The target is a putative nuclease containing an SNase domain. The site addressed by this antibody Fv spans two helical stretches and the loop that follows the second.

Target sequence: MAKAKPKETYVRNAKVNGVVDGDTVDLQVDLGCDISINMRCRLDGINAPEKNTDAGKTSKAWVEKTLPVGTAVVVQTVQDKQEKYGRYLATVFLPNTAKSINDQLIEQGLAKPYHGEART

Starting Fv: VH: QVQLVQSGAEMKKPGASVKVSCKASGYTLTTNAFHWVRQAPGQGLEWMGWIPGNVDLPNYAQKFQDWVTMTRDTSINTAYMELRLRSDDTAVYYCARLVVLGSTYTLDDWGQGTLVTVSS VL: DIQMTQSPSFLSASVGDRVTITCRASQGIENELAWYQQKPGKAPKLLIYAADNLARGVPSRFGGSGSGTEFTLTISSLQPEDFATYYCQQSDTIPYTFGPGTKVEIK

Computed backbone of the complex, before any changes:
């Protein structure tokens, strides 16, 4: 059996700049060496309801309450690649919390699991 | 091992309120959303609304919007549904835990039900 | 809101019969359909999730099929303990909605 190889990871400290909707957040990401960038991040692996629906407003409100502006987070991106709309695919964690915001949204019924299907 | 145990039957008059409790065991209430469903005698199931387990953001079916309040007390692992009663609100009221099965949302664990009888 | 209908509303069948219950959604819900069994005085019990997956502990005589707008619950060999009312429920869109139920009685 081949030994599992370490995956390349892009795990960084960040602060919340804002919440766009239930699956999109703006983060100020610390890249080290006194470098920070502003990243618009899409929460990887989930699909929140459209923001202008009641369900989408509930999902956004949950994220705003959980990730207030200025909150310290840990973010893991997918190789720093932007998705189709220029957002970075990301998994977001509160400090000292093993379960990601992505997973919490699914478990709370605020976003559905997403398998890479096209969105319209 | 997951159990939802509800409070006992209530008899009330129109205009009174009832507060039904749903105590969770076998897991921490904050990990999942709760849904409330009722069933009038001899009738089908009617969805009333839901609340996330870890944030106070209830969402109600339009029929119940001005009549129901859904809350939780995480310190005692308990969800609540309070309803301002009208004469046609006689029913069994169920709490149910939302889970993800096969990438779909499903109400898997149900409380035993609470009969609320409204008589003038 | 997504309207759910079921047919038949009532059926009477003998032990060993194959029973089929149909559920229809007023718009596409993909595979986001569950089936519940409810016996008198009891809470609903999950039978089928995601249209065609048996819940834990559910006998293999139960089966689900369908997608989109039309779904079927099948009991391949009806048993005496299968007296119940069966409900479909969609979880595609809030508010979640249930079918009106199908009552199954043994002849």
């Amino acid at each position: 059996m081949a030994k599992a190889k370490p995956k390349e990871t892009y795990v960084r400290n960040a602060k919340v700049n804002g919440v766009v909707d239930g699956d999109t957040v703006d983060l100020q990401v610390d890249l080290g060496c006194d470098i920070s960038i502003n990243m618009r991040c899409r929460l990887d692996g989930i699909n929140a309801p459209e923001k202008n629906t009641d369900a989408g407003k509930t999902s956004k409100a949950w994220v705003e309450k959980t990730l207030p502006v200025g909150t310290a987070v840990v973010v893991q991106t997918v190789q720093d690649k932007q998705e189709k709309y220029g957002r970075y695919l990301a998994t977001v964690f509160l400090p000292n919390t093993a379960k990601s915001i992505n997973d919490q949204l699914i478990e709370q019924g605020l976003a559905k699991p997403y398998h890479g299907e096209a969105r319209t | 091992q997951v159990q939802l145990v509800q409070s006992g039957a209530e008899m009330k008059k129109p205009g009174a309120s009832v507060k039904v409790s749903c105590k969770a065991s076998g897991y921490t209430l904050t990990t999942n959303a709760f849904h409330w469903v009722r069933q009038a005698p001899g009738q089908g199931l009617e969805w009333m609304g839901w609340i996330p387990g870890n944030v106070d953001l209830p969402n109600y079916a339009q029929k119940f919007q001005d009549w129901v309040t859904m809350t939780r007390d995480t310190s005692i692992n308990t969800a609540y549904m309070e309803l301002r009663l009208r004469s046609d609100d006689t029913a069994v009221y169920y709490c149910a835990r939302l889970v993800v099965l096969g990438s779909t949302y499903t109400l898997d664990d149900w409380g035993q039900g609470t009969l609320v009888t409204v008589s003038s | 809101d997504i309207q759910m209908t079921q047919s038949p509303s009532f059926l009477s069948a003998s032990v060993g019969d194959r029973v089929t219950i149909t559920c229809r959604a007023s718009q596409g819900i993909e595979n986001e359909l569950a089936w519940y069994q409810q016996k008198p005085g009891k809470a609903p019990k999950l039978l089928i999730y995601a249209a065609d997956n048996l819940a834990r502990g559910v006998p293999s005589r139960f089966g689900g099929s369908g997608s989109g707008t039309e779904f079927t619950l099948t009991i391949s060999s009806l048993q005496p303990e299968d007296f119940a009312t069966y409900y479909c429920q969609q979880s595609d869109t809030i508010p979640y909605t249930f079918g009106p139920g199908t009552k199954v009685e043994i002849k």

All structures and outcomes here were computed, and none came from a binding experiment. Residues are numbered sequentially along each chain, not by an antibody scheme.

In the starting model, the heavy chain gathered around target W62 and Q108, while two light-chain carboxylates paired with target K112. Each mutant was built on and compared with the baseline, meaning the best design up to that point.

The first mutant was heavy-chain P52→L/Y105→L. The proline had rested on target W62, while the tyrosine lay along target I106, G109, A111 and K112, hydrogen-bonding to the backbone. Predicted binding fell sharply. The mutant could not be placed reliably on the target, so there were no contacts to explain the loss.

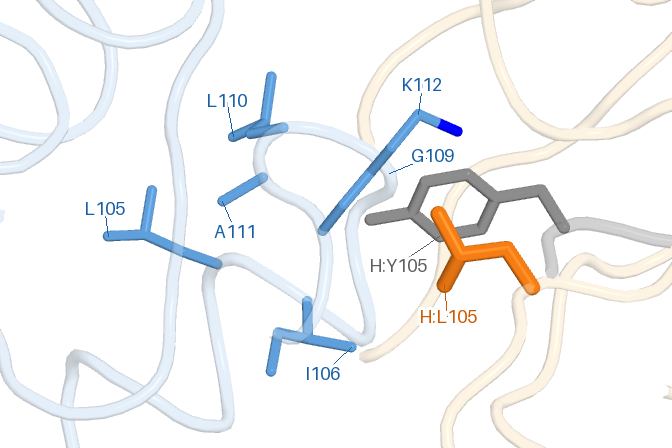
Heavy-chain Y105→L near target I106, G109 and K112, with the old side chain gray, the new one orange and target residues blue. Dashes in these pictures mark polar contacts in a single prediction; the description keeps to bonds found in a majority of the models.

Heavy-chain T31→V/V55→L changed a threonine whose backbone bonded to target Q108 and a valine touching target W62 and K65. According to the prediction, this mutant bound worse than the baseline. V31 kept the backbone bond and L55 reached target A61, but heavy-chain L57 left A61 and W62 for target T58. The larger residue may have crowded its neighbor.

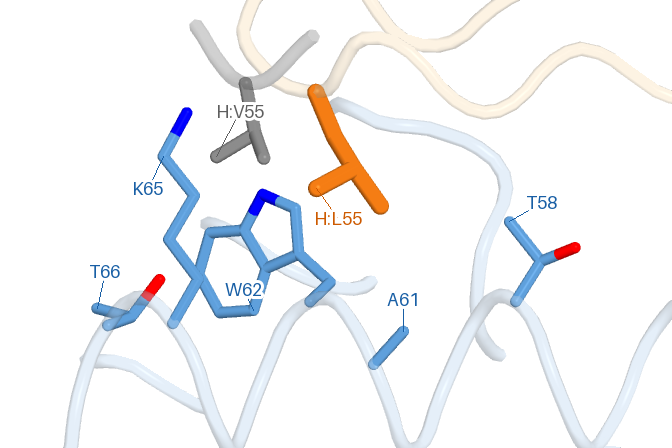
Heavy-chain V55→L beside target A61, W62 and K65.

In heavy-chain V100→L/Y105→T, the valine had only grazed target I106, whereas the tyrosine had bonded to the backbone of target I106 and A111. This form was predicted to grip more tightly and became the baseline. L100 settled against I106, while T105 made only glancing contacts. Better hydrophobic packing probably helped, and the tyrosine's bonds appeared dispensable.

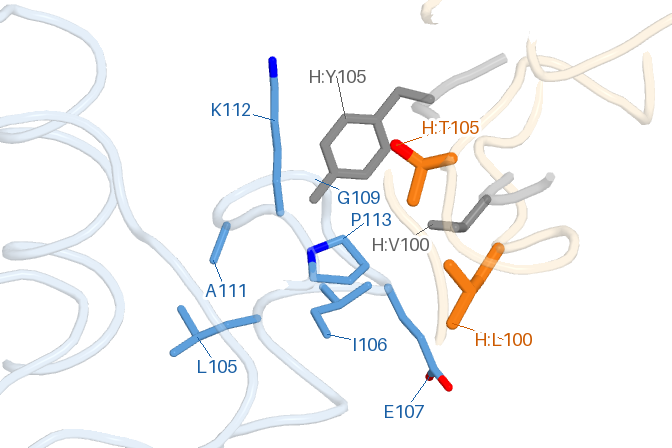
Heavy-chain V100→L/Y105→T with target I106, G109, A111 and P113.

Heavy-chain T31→S/T105→H revisited the backbone contact with target Q108 and the threonine skimming target I106 and G109. The model flagged an affinity gain, and both substitutions were kept. S31 retained its bond, H105 bonded to the I106 backbone and leaned on G109, and heavy-chain L100 reached target P113. Histidine may supply a useful hydrogen bond with less bulk than tyrosine.

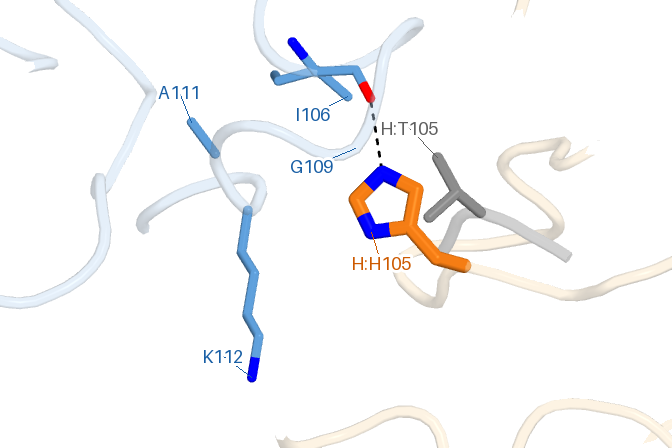
Heavy-chain T105→H near target I106, G109, A111 and K112.

Heavy-chain N54→V/L57→A replaced an asparagine hydrogen-bonded to target W62 and a leucine lying against target A61 and W62. The predicted hold was much looser. V54 contacted target K65 instead, and A57 met target T58. Neither engaged the tryptophan, suggesting that its polar and nonpolar contacts were hard to replace.

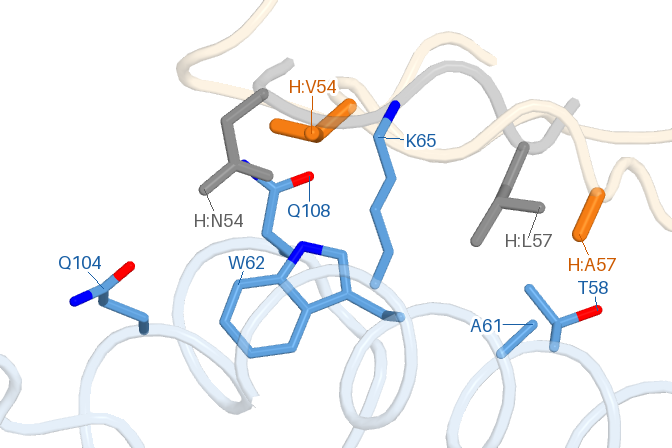
Heavy-chain N54→V/L57→A with target T58, A61, W62 and K65.

Before heavy-chain D56→E/L57→R, the aspartate had brushed target K65 and the leucine had covered target A61 and W62. The swap was expected to make a far weaker binder. E56 found no lasting partner, while R57 formed a salt bridge with target D54 and hydrogen bonds with target T58. Heavy-chain N54 lost W62, however, and the new polar contacts probably could not compensate.

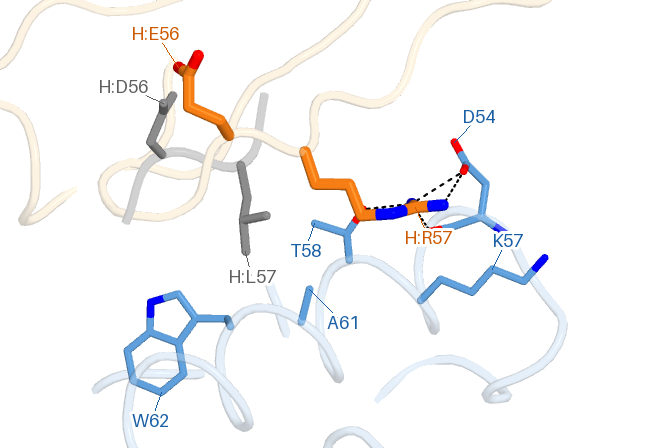
Heavy-chain D56→E/L57→R near target D54, T58 and W62.

Heavy-chain L100→I/S103→Q altered the leucine against target I106 and P113 and a serine just within reach of P113. Modelled binding moved little either way, so the baseline stayed. I100 held only I106, while Q103 took up P113. One contact may simply have offset the other.

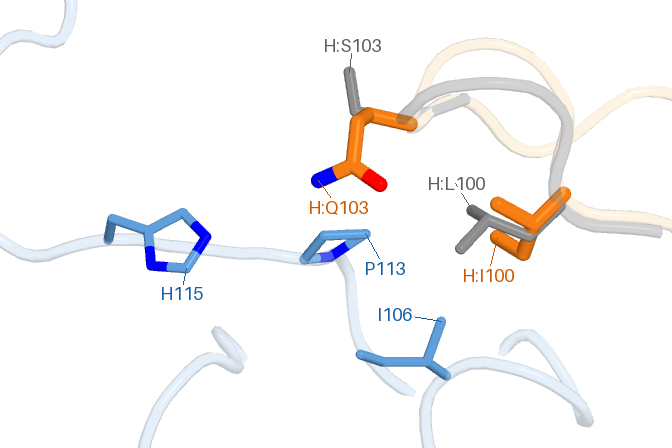
Heavy-chain L100→I/S103→Q beside target I106, P113 and H115.

Heavy-chain L98→A/L100→T shortened two leucines, one at the edge of target E107, Q108 and G109, the other against target I106 and P113. The prediction had this mutant binding far worse. A98 made no stable contact, and T100 bonded to the target backbone. The Fv shifted and lost bonds to target Q108 and W62, hinting that nonpolar bulk here helped seat it.

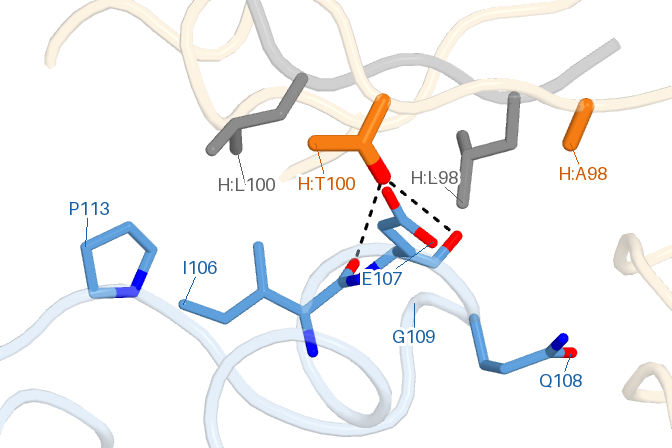
Heavy-chain L98→A/L100→T with target I106, E107, Q108 and P113.

Next came heavy-chain A33→L/light-chain D92→L. The alanine had sat against target Q108, and the aspartate had formed a salt bridge and a backbone hydrogen bond with target K112. In the model, this form gripped much less tightly. Uncharged L92 scarcely met K112. L33 still touched Q108, but the Fv moved and heavy-chain S31 and G53 lost their bonds to it. Both crowding and lost charge were plausible causes.

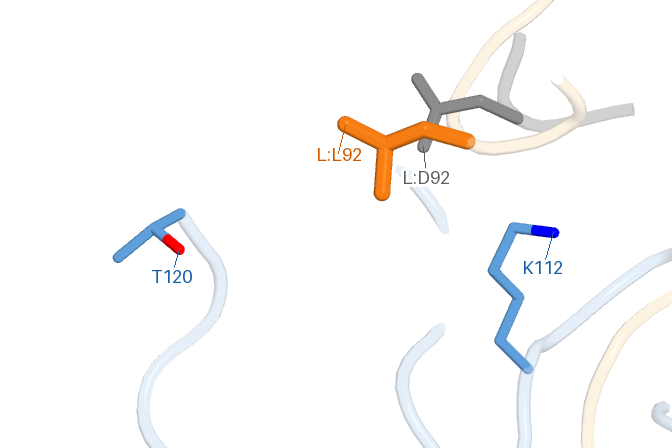
Light-chain D92→L near target K112 and T120.

Heavy-chain V55→A/light-chain I94→Y trimmed the valine against target W62 and K65 and enlarged an isoleucine with no consistent target contact. The calculation signalled higher affinity, making this the baseline. The new alanine only brushed W62, while Y94 rested on target A55 and bonded to the backbone of target G109. Tyrosine's reach and hydroxyl likely let it bridge the two, although the smaller heavy-chain residue may also have helped.

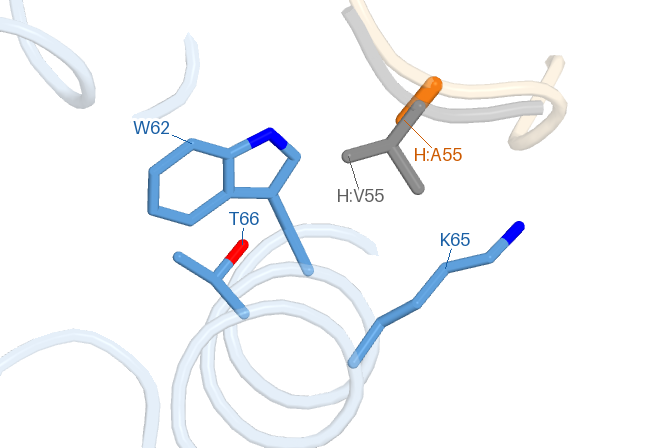
Heavy-chain V55→A beside target W62, K65 and T66.

Heavy-chain A33→S/L100→N put polar groups where alanine had met target Q108 and leucine had met target I106 and P113. The computed hold loosened. S33 added a bond to the Q108 backbone, and N100 kept I106 but lost P113. Burying an amide against a hydrocarbon surface may have cost more than the new bond returned.

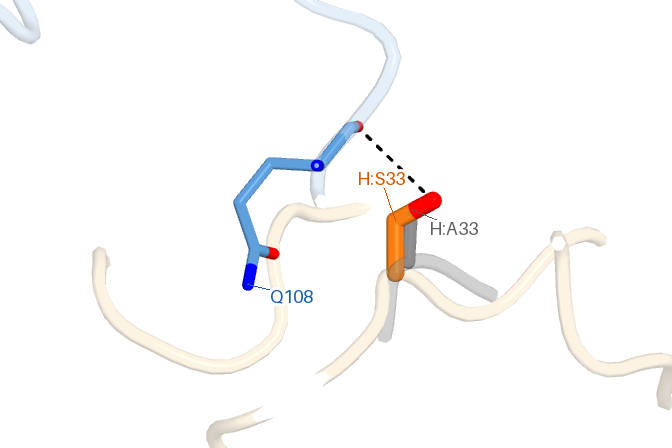
Heavy-chain A33→S next to target Q108.

In heavy-chain N59→A/light-chain E30→D, the asparagine had hydrogen-bonded to target D54 and T58, and the glutamate had paired with target R119. The exchange gave a roughly equal predicted binder and was not kept. A59 lost both bonds, while D30 preserved the salt bridge and added bonds to target T120. Either the changes cancelled or neither mattered much.

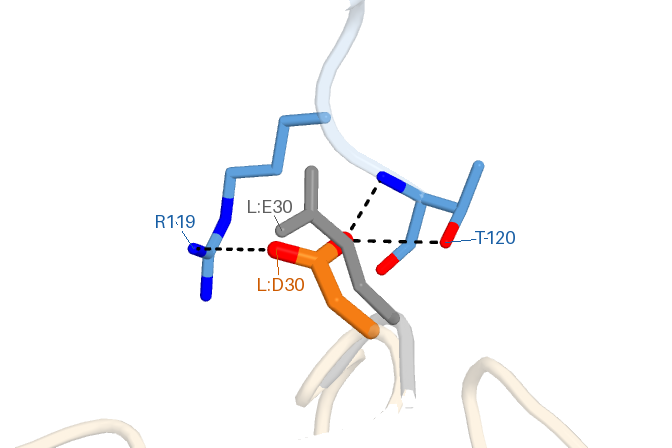
Light-chain E30→D with target R119 and T120.

Heavy-chain H105→Y/light-chain Y94→I restored two starting residues. The histidine had bonded to target I106, and the light-chain tyrosine had spanned target A55 and G109. Per the model, binding dropped steeply. Y105 bonded to the backbone of both I106 and target A111, but I94 had no steady partner. This supported a role for light-chain Y94 without isolating it.

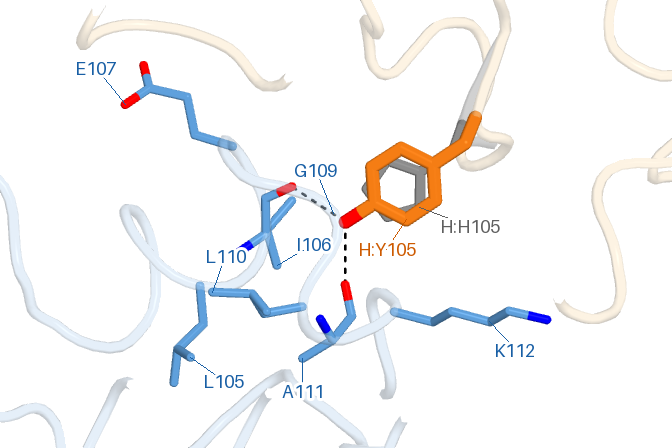
Heavy-chain H105→Y near target I106, G109, A111 and K112.

Heavy-chain A55→G/T104→D changed an alanine grazing target W62 and a threonine with no regular target contact. This mutant was predicted to bind far worse. G55 touched the target only lightly and D104 remained unengaged, while heavy-chain L57 slipped off W62. The contacts explained little, though glycine's flexibility or the added charge might have unsettled the loops.

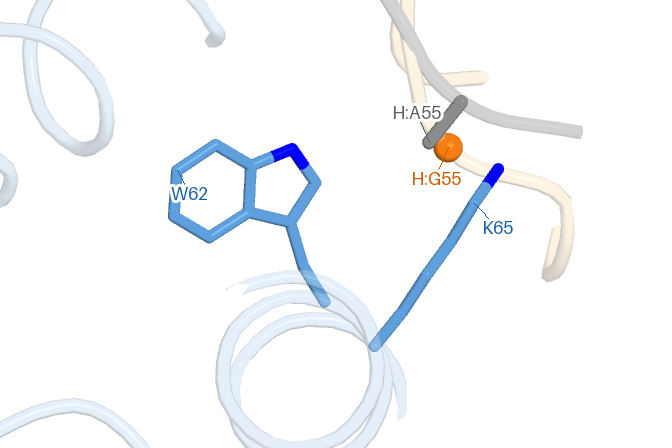
Heavy-chain A55→G beside target W62 and K65.

Heavy-chain L57→I/N59→S replaced the leucine on target A61 and W62 and the asparagine bonded to target D54 and T58. The modelled grip was about as tight, and the baseline stood. I57 kept both contacts and added target K65, while S59 merely skimmed T58. A similar hydrophobic residue seemed sufficient, and the asparagine's bonds again looked expendable.

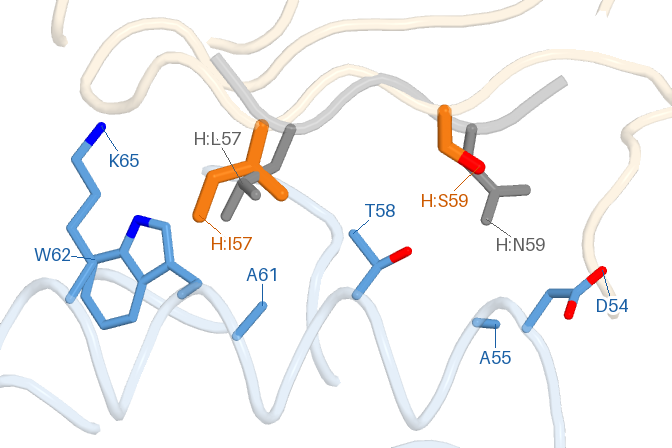
Heavy-chain L57→I/N59→S with target D54, T58, A61, W62 and K65.

Heavy-chain A33→D/N54→G altered two residues lying against target Q108, the asparagine also bonding to target W62. The model flagged a large affinity loss and offered no trustworthy arrangement of the complex. A buried charge and the missing asparagine side chain were possible reasons, but no contacts could confirm either.

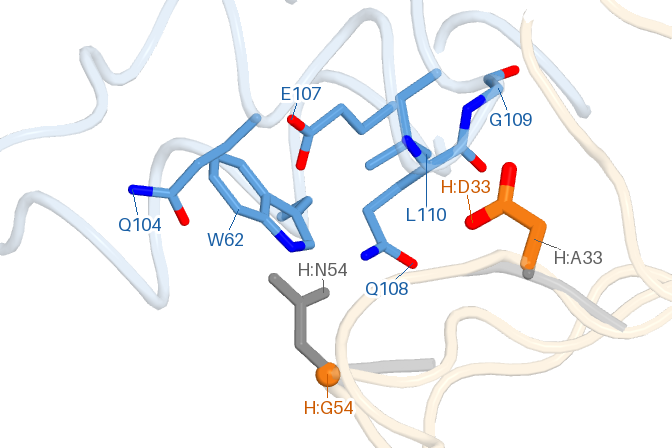
Heavy-chain A33→D/N54→G laid onto the baseline's pose, near target W62, Q104 and Q108.

The best design overall carried heavy-chain T31→S/V55→A/V100→L/Y105→H and light-chain I94→Y, and was predicted to bind far better than the starting Fv, with a confidently modelled interface.

Final Fv: VH: QVQLVQSGAEMKKPGASVKVSCKASGYTLTSNAFHWVRQAPGQGLEWMGWIPGNADLPNYAQKFQDWVTMTRDTSINTAYMELRLRSDDTAVYYCARLVLLGSTHTLDDWGQGTLVTVSS VL: DIQMTQSPSFLSASVGDRVTITCRASQGIENELAWYQQKPGKAPKLLIYAADNLARGVPSRFGGSGSGTEFTLTISSLQPEDFATYYCQQSDTYPYTFGPGTKVEIK

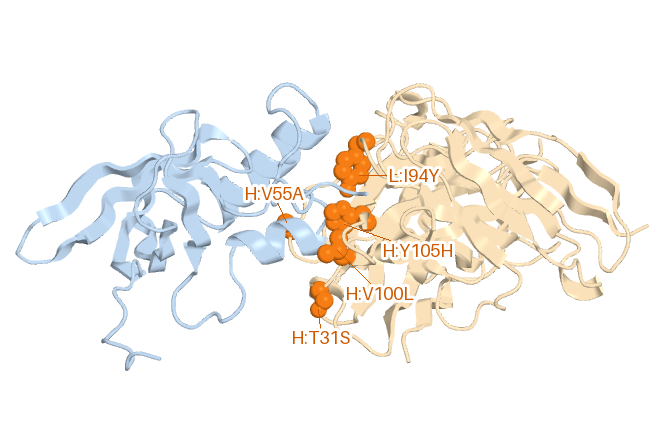
The final complex, with the target pale blue, the binder pale orange and side chains that differ from the start as orange spheres.

Because substitutions came in pairs, the lessons for single positions are inferences. Around target Q108, the predictions favored a small heavy-chain A33 and intact backbone bonds from heavy-chain positions 30, 31 and 53. At target W62, they favored heavy-chain N54 for hydrogen bonding, leucine or isoleucine at 57 for packing, and alanine at 55.

Along target I106 to P113, the preferred residues were a branched hydrophobic side chain at heavy-chain 100, with heavy-chain H105 and light-chain Y94 as rings able to bond to the target backbone. Acidic light-chain residues at 30, 32 and 92 complemented target K112 and R119, while heavy-chain 59 tolerated change.

The predictions disfavored mutants that, in the heavy chain, enlarged A33, replaced P52 or N54, put alanine or arginine at 57, or made 100 polar, as well as the one that removed the charge at light-chain 92. Extra hydrogen bonds did not rescue predicted binding when the packing around target W62, I106 and Q108 was disturbed.